# Shaping a nanobody against a Cytobacillus DUF3942 protein

The target is a DUF3942 domain-containing protein from Cytobacillus: MNREEVVSKIRKNVADKDKELIIKCFEDLRYSSIYFYHLELDLKAKYDDLEFKNEIYHFFSLRLKENILRVTVDQEFKRIYVNKASNSGVERIDEIAVINGKLICDKGEFSLNQVNEYLSDCYAMLFTS

The starting nanobody, numbered sequentially rather than by an antibody scheme, is: EVQLVESGGGLVQPGGSLRLSCAASGGTISNSDIGWFRQAPGKEREFVAAILGYDGEKAYADSVKGRFTISADNSKNTAYLQMNSLKPEDTAVYYCAKLSGRGWDDWGQGTLVTVSS

Predicted structure:
Amino acid sequence: MNREEVVSKIRKNVADKDKELIIKCFEDLRYSSIYFYHLELDLKAKYDDLEFKNEIYHFFSLRLKENILRVTVDQEFKRIYVNKASNSGVERIDEIAVINGKLICDKGEFSLNQVNEYLSDCYAMLFTS
Amino acid sequence: EVQLVESGGGLVQPGGSLRLSCAASGGTISNSDIGWFRQAPGKEREFVAAILGYDGEKAYADSVKGRFTISADNSKNTAYLQMNSLKPEDTAVYYCAKLSGRGWDDWGQGTLVTVSS
Repeated sequence: MNREEVVSKIRKNVADKDKELIIKCFEDLRYSSIYFYHLELDLKAKYDDLEFKNEIYHFFSLRLKENILRVTVDQEFKRIYVNKASNSGVERIDEIAVINGKLICDKGEFSLNQVNEYLSDCYAMLFTS
Repeated sequence: EVQLVESGGGLVQPGGSLRLSCAASGGTISNSDIGWFRQAPGKEREFVAAILGYDGEKAYADSVKGRFTISADNSKNTAYLQMNSLKPEDTAVYYCAKLSGRGWDDWGQGTLVTVSS
């Protein structure tokens, strides 16, 4: 095995571990959002347009009225994008990637508590008024 | 990498209709967020409509809701904006754009829509 082949195998092993972190992060985000959706089932009785959609390893979205939280993972499993859509447009509210073996988002090291901030960003006015 | 080309603009009377097209090349739009924006002279560019990748969810500015419809034909790699019940205030250059992970980075050249008597 020559030097270039050794370097290639090392890069692949690091990439596979990073990919596993991204996949787990996406699944944790998805399950947390499904859990929130089910806990708020009484909202469905009040808001006929509450909807959760997902496709495993691609995206999930949670819609309430005109507001959509949408989380996607890229095809190479290198990044997770957190977007919101509304009557004001579509914007990215966070991006999650692996840096030095750690999940990093816009605020620093990612923790699953970020889900509460995503939900608050997209829906707080609908729940507090 | 992706090139976007708008077409379908023109002169139309109030109450009329137009269909704008946004043809993409050099990449696919099937799993992309595609947006339409417009800019009237002397004004800032404003959001009109978007179609979200993967799930096909749609968002509209309040000023066009009920009158405009965004759609996509993935086999033609093209997004569309059907504009009905056009008003003089809809007069603008219309741009399509693709959302990347960092923002709206890929823009077309624009197509002019004039709504006038």

All structures and binding outcomes here are predicted from models of the two proteins together, not measured.

## The CDR2 and CDR3 loops

What happens when the nanobody has asparagine in place of Glu57 and arginine in place of Lys58 in CDR2, with isoleucine in place of Trp104 in CDR3? Predicted affinity is lower. Neither design docks convincingly, so contacts cannot say why, and the start remains the parent sequence, on which the next step builds.

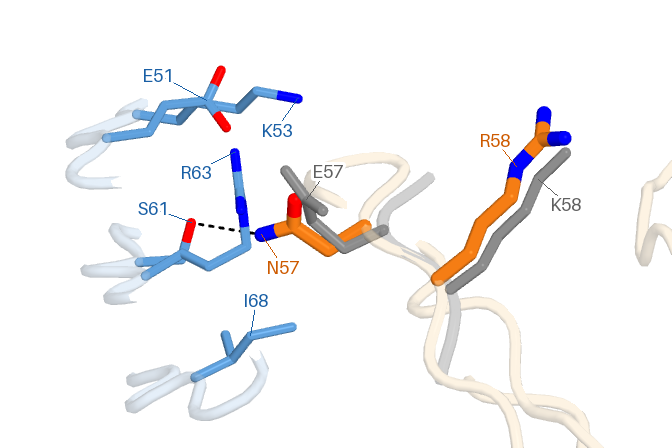
Asn57 and Arg58 (new side chains orange, old gray) near target Lys53, Ser61 and Arg63 (blue). Each close-up shows one of several predicted models, with close polar atoms joined by dashes; the discussion ignores those that don't recur across predictions.

How about tryptophan in place of Gly53, isoleucine in place of Lys58 and lysine in place of Gly103? This step also brings a predicted loss, with no reliable pose to interpret.

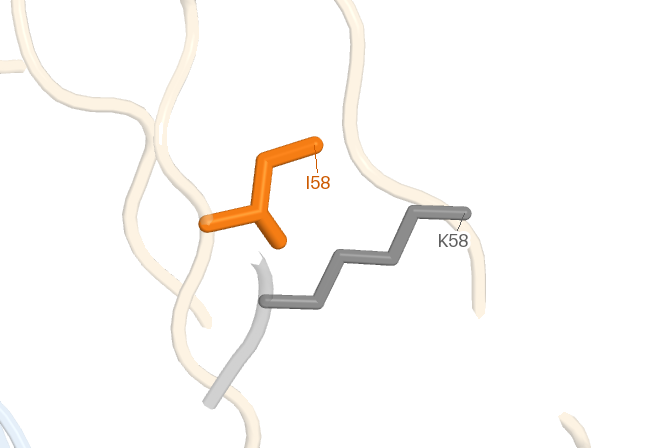
Isoleucine in place of Lys58, with no target residue near enough to draw.

And tryptophan in place of Asp55, aspartate in place of Glu57 and isoleucine in place of Trp104? Predicted affinity is lower again. The binder's placement is still uncertain, and the parent sequence stands.

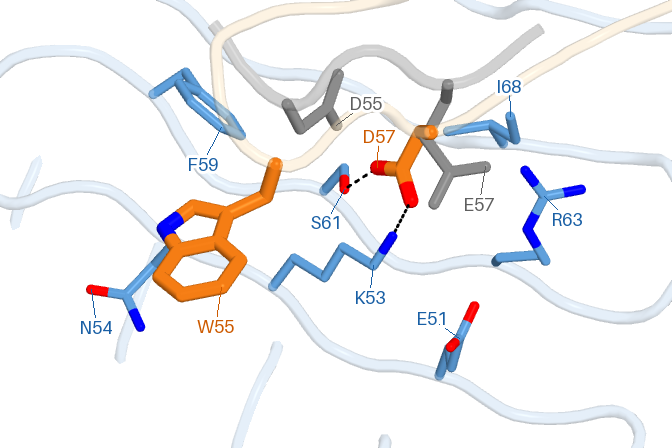
Trp55 and Asp57 near target Lys53, Phe59 and Arg63.

## CDR1

What does glutamate in place of Asp33, in CDR1, do? It gives a large predicted gain and becomes the parent sequence. The binder now has a credible pose, in which Glu33 grazes target Asn83 and Arg92. Glutamate carries the same charge one carbon farther out, so reach toward the arginine may matter, though such light contacts hardly explain the size of the effect.

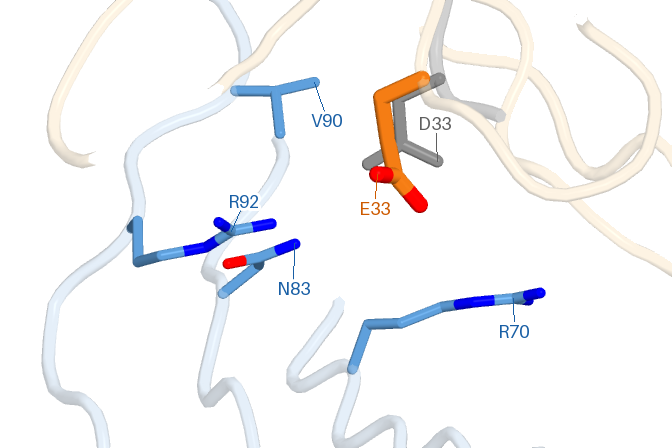
Glutamate in place of Asp33, near target Arg70, Asn83 and Arg92.

## CDR2 and the target's strands

What follows from aspartate in place of Glu57 and valine in place of Ala59? Predicted affinity is higher, and both are carried forward. Glu57 formed salt bridges with target Arg63 and Arg70, hydrogen-bonded to Ser61 and rested on Ile68; the shorter Asp57 pairs with target Lys53 and Arg63. Val59 sits against target Ala85 and Ser86, which alanine only brushed, while binder Leu52 leaves target Val90. Either substitution could be responsible.

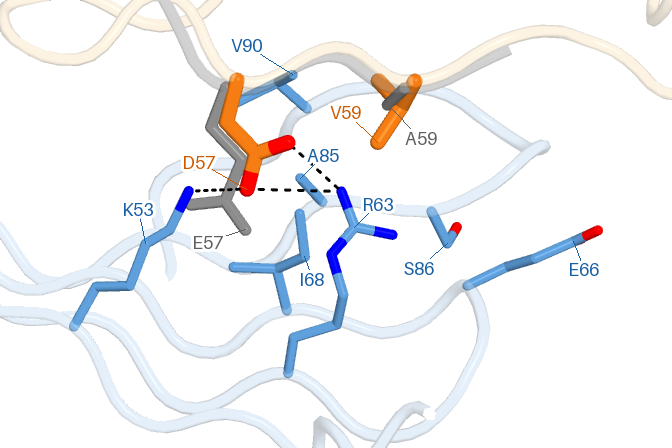
Asp57 and Val59 with target Lys53, Arg63, Ala85 and Ser86.

Does threonine in place of Lys58 matter? Predicted affinity is essentially unchanged, so lysine stays. Lys58 skims target Arg63, whereas Thr58 makes a backbone hydrogen bond to it, a contact that need not depend on the side chain.

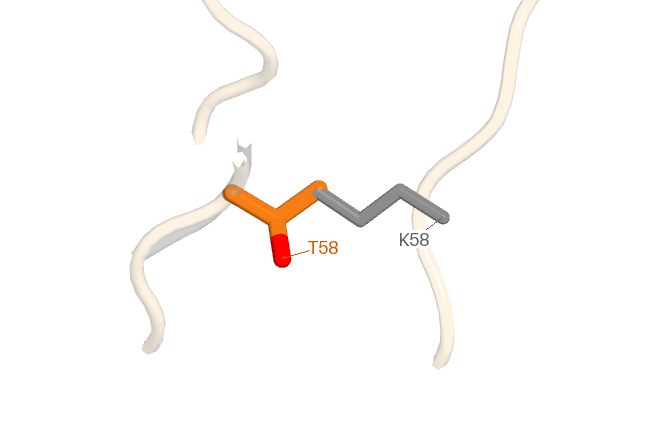
Threonine in place of Lys58, with no target residue close enough to show.

What about serine in place of Asp55? The result is a predicted loss, and aspartate is kept. Both residues lie against target Phe59, but neutral serine gives up the salt bridges to target Lys53 and Arg70, which suggests that charge counts here. Binder Asp57 also comes near the like-charged target Glu51, and added packing on target Ile68 and Glu66 apparently does not compensate.

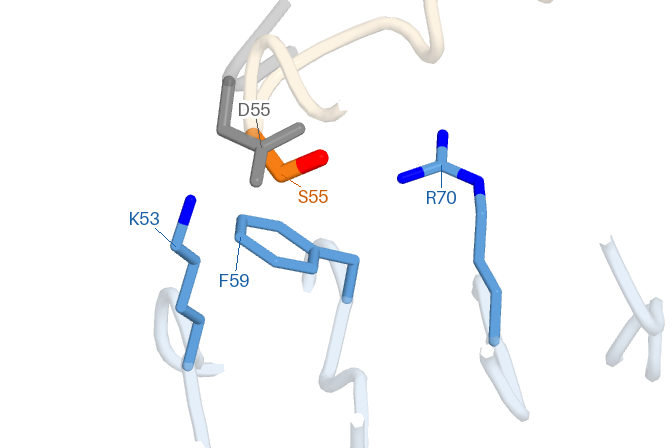
Serine in place of Asp55, beside target Lys53, Phe59 and Arg70.

## Around target Arg92 and Arg70

How does CDR3 take glutamate in place of Leu99 and tyrosine in place of Ser100? Predicted affinity is far lower, and neither is kept. Leu99 had only glancing contacts, and Glu99 gains a salt bridge to target Arg92. However, Ser100's backbone hydrogen bond to that arginine disappears, and Tyr100 finds no lasting partner. A new salt bridge does not guarantee a better design.

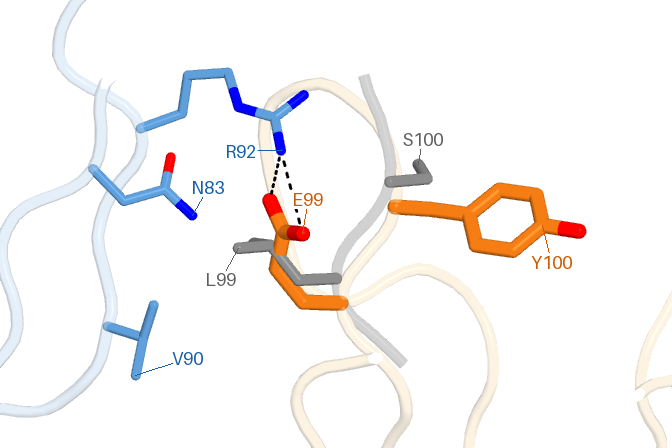
Glu99 and Tyr100 near target Asn83, Val90 and Arg92.

What if glutamate in place of Leu99 comes with leucine in place of Asp55 and glutamine in place of Asp57? A large predicted loss leaves the parent sequence as it is. The variant has no dependable pose, plausibly because it lacks the acids that paired with target Lys53, Arg63 and Arg70.

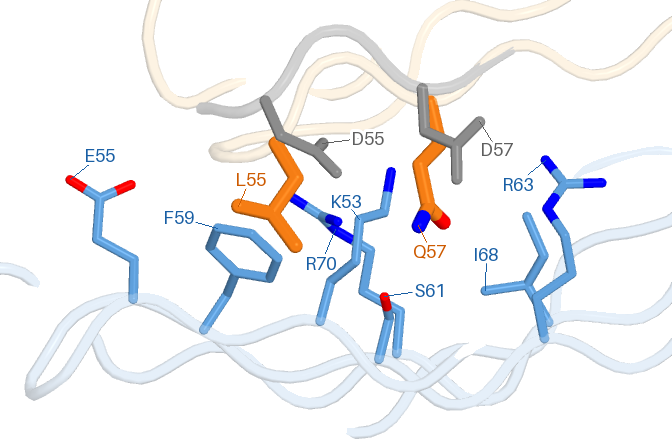
Leu55 and Gln57, laid onto the parent's pose, near target Lys53, Arg63 and Arg70.

## Along the CDR2 loop

What comes of glycine in place of Tyr54, aspartate in place of Gly56 and alanine in place of Val59? Together they yield a predicted gain and form the new parent sequence. The local contacts do not explain it: Gly54 loses tyrosine's packing against target His58 and Phe59, Asp56 only grazes target Lys53, and Ala59 keeps just a light touch on target Ala85 and Ser86.

Elsewhere, binder Glu33 gains a salt bridge to target Arg92, Leu52 returns to target Val90, and Asp57 hydrogen-bonds to target Ser61. This resettling may outweigh the loss of Gly53's backbone bond to target Arg70 and of Asp55's contacts with target Lys53 and Phe59.

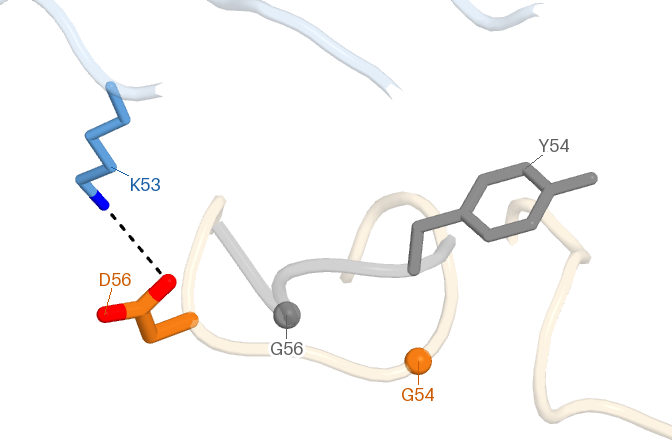
Gly54 and Asp56 near target Lys53, with the old binder laid onto the new pose.

What is the effect of threonine in place of Gly53? Predicted affinity drops sharply, so glycine stays. A faint contact with target Arg70 becomes an equally faint one with His58. Binder Leu52 moves from target Ala85 and Val90 to Phe59, and binder Glu33 trades target Arg92 for Arg70. The loop may need glycine's small size or backbone freedom to seat its neighbours.

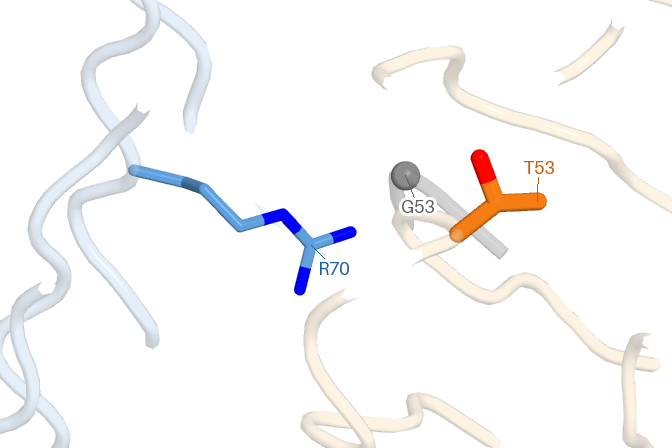
Threonine in place of Gly53, beside target Arg70.

How does tryptophan in place of Asp57 fare? It causes a large predicted loss and is discarded. In the parent, Asp57 pairs with target Lys53 and Arg70, bonds to Ser61 and rests on Ile68. Tryptophan lies against target Arg63 and Ile68 without those polar links, and the pose shifts. Although binder Asp55 picks up target Lys53 and Ser61, contacts with target Asn87 and Ala85 are lost. A compact acid seems to suit this basic patch better than a bulky ring.

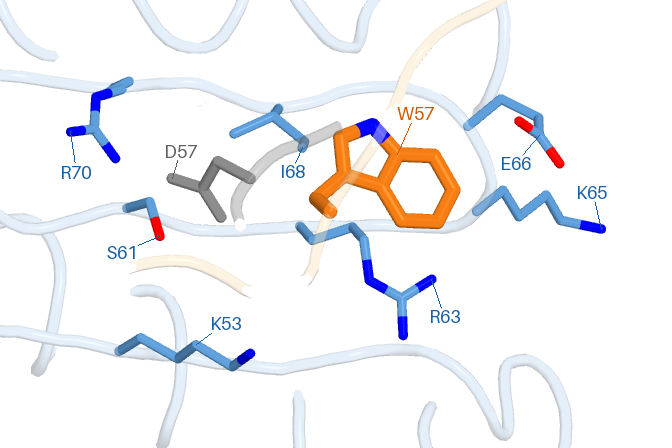
Tryptophan in place of Asp57, among target Lys53, Ser61, Arg63, Ile68 and Arg70.

## Across the binding loops

What do arginine in place of Leu52, isoleucine in place of Asp55 and tyrosine in place of Arg102 do together? Predicted affinity is much lower, with no trustworthy pose, and the parent sequence stays. Leu52 lay against target Arg70, Ala85 and Val90; Asp55 paired with target Arg70; and Arg102 rested on target Arg92 while pairing with Asp106. Adding positive charge beside Arg70 while removing an acid is one possible cause.

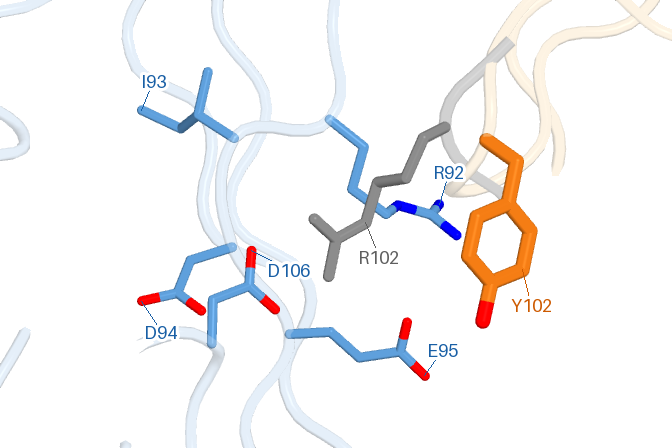
Tyrosine in place of Arg102, laid onto the parent's pose, near target Arg92 and Asp106.

What about glutamate in place of Leu52, with serine in place of both Lys58 and Gly101? This step is dropped after a large predicted loss, and its docking is uncertain. In the parent, Lys58 makes a backbone bond to target Arg63 and Gly101 brushes target Arg92. Leu52's partly nonpolar site may disfavor either charge, though neither is tested alone.

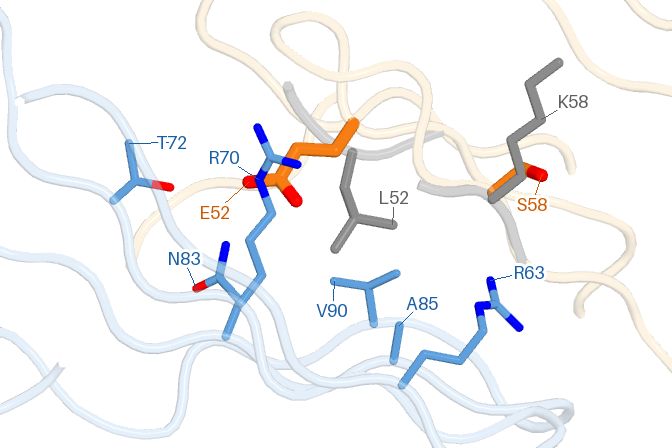
Glu52 and Ser58, laid onto the parent's pose, near target Arg63, Arg70, Ala85 and Val90.

What happens with aspartate in place of Glu33, glycine in place of Asp56 and glutamate in place of Asp57? These returns to the starting residues make predicted affinity far lower and are not kept. Asp33 still hydrogen-bonds to target Asn83 but misses Arg92, consistent with a need for reach. Gly56 has no steady partner. Glu57 pairs with target Lys53 and Arg63 but approaches the like-charged Glu51, and binder Leu52 leaves target Ala85.

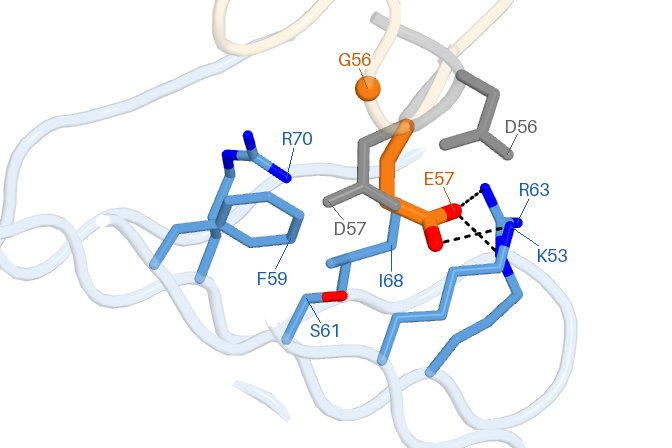
Gly56 and Glu57 near target Lys53, Arg63 and Ile68.

How do glutamine in place of Asp56 and leucine in place of Arg102 compare with the parent sequence? The predicted loss is large, so both are set aside. Gln56 makes more contact than aspartate did, bonding to target Lys53 and Arg70 and leaning on Phe59. But Leu102 loses arginine's hold on target Arg92 and Asp106, and binder Glu33 switches from target Arg92 to Arg70. The damage around Arg92 may outweigh the new CDR2 contacts.

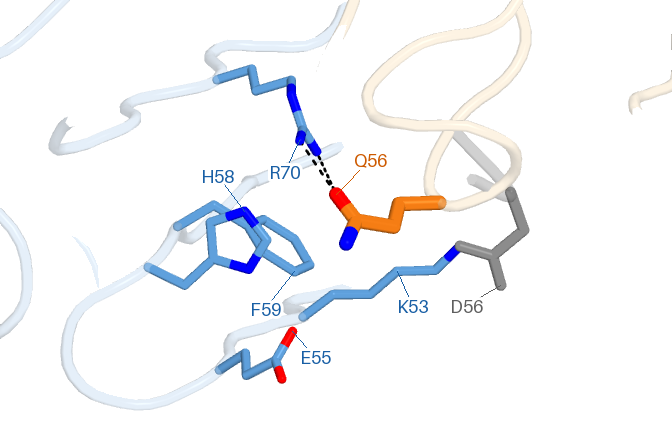
Glutamine in place of Asp56, near target Lys53, Phe59 and Arg70.

What results from isoleucine in place of Gly53, tyrosine in place of Asp56 and leucine in place of Gly101? Predicted affinity falls steeply, and none is retained. The old residues only skimmed target Arg70, Lys53 and Arg92, respectively. Added bulk may distort the loops, but there is no reliable pose to confirm it.

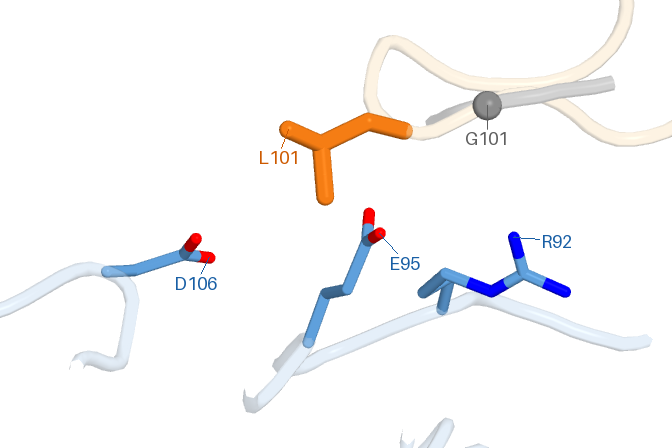
Leucine in place of Gly101, near target Arg92, Glu95 and Asp106.

And serine in place of Gly53, tyrosine in place of Asp56 and aspartate in place of Gly101? This too is a large predicted loss. Ser53 gains a backbone hydrogen bond to target Arg70, but Tyr56 makes no stable contact. Asp101 sits near the negative target Glu95, and repulsion there might explain why binder Arg102 lets go of target Arg92 and Asp106.

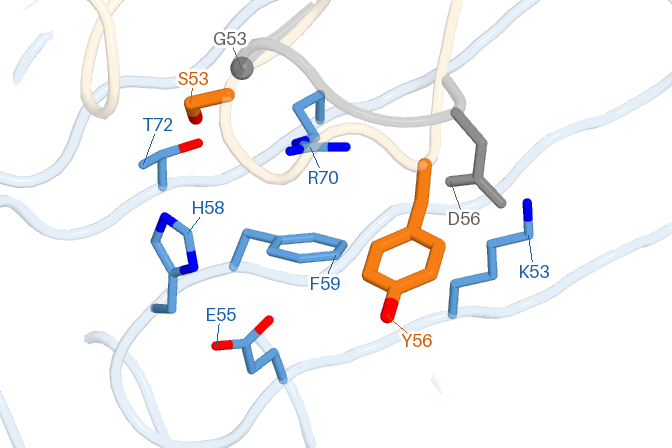
Ser53 and Tyr56 near target Lys53, Phe59 and Arg70.

## The whole interface

The best design carries Glu33, Gly54, Asp56 and Asp57. Its predicted affinity is far higher than the start's, and its interface is modelled with moderate confidence.

Its sequence is: EVQLVESGGGLVQPGGSLRLSCAASGGTISNSEIGWFRQAPGKEREFVAAILGGDDDKAYADSVKGRFTISADNSKNTAYLQMNSLKPEDTAVYYCAKLSGRGWDDWGQGTLVTVSS

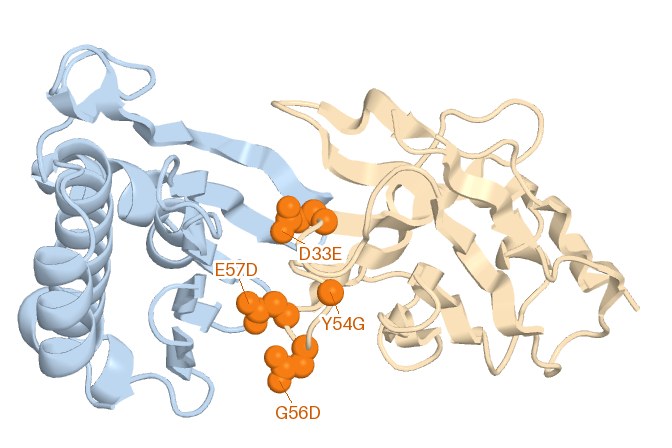
The final complex, with the target pale blue, the binder pale orange and side chains that differ from the start as orange spheres.

The predictions favor acids of suitable length facing the target's basic strands: glutamate at binder position 33 for target Arg92 and Asn83, aspartate at 55 for target Arg70, and aspartate at 57 for target Lys53, Arg70 and Ser61. They also appear to favor leucine at 52 against target Ala85 and Val90, and arginine at 102 against target Arg92 and Asp106, though these positions change only in combination with others. Further modelled support comes from binder Asn31 at target His58, Trp104 at target Val90, the Lys58 backbone at target Arg63, and framework Phe47 and Asp62 at the target's Asn87 loop.

The predictions disfavor replacing Gly53, shortening Glu33, or removing the charge at 55 or 57. Less certainly, they disfavor a charge at 52 and bulk or an acid at 101. Above all, they favor keeping the binder's existing hold around target Arg70 and Arg92 over adding a local contact at its expense.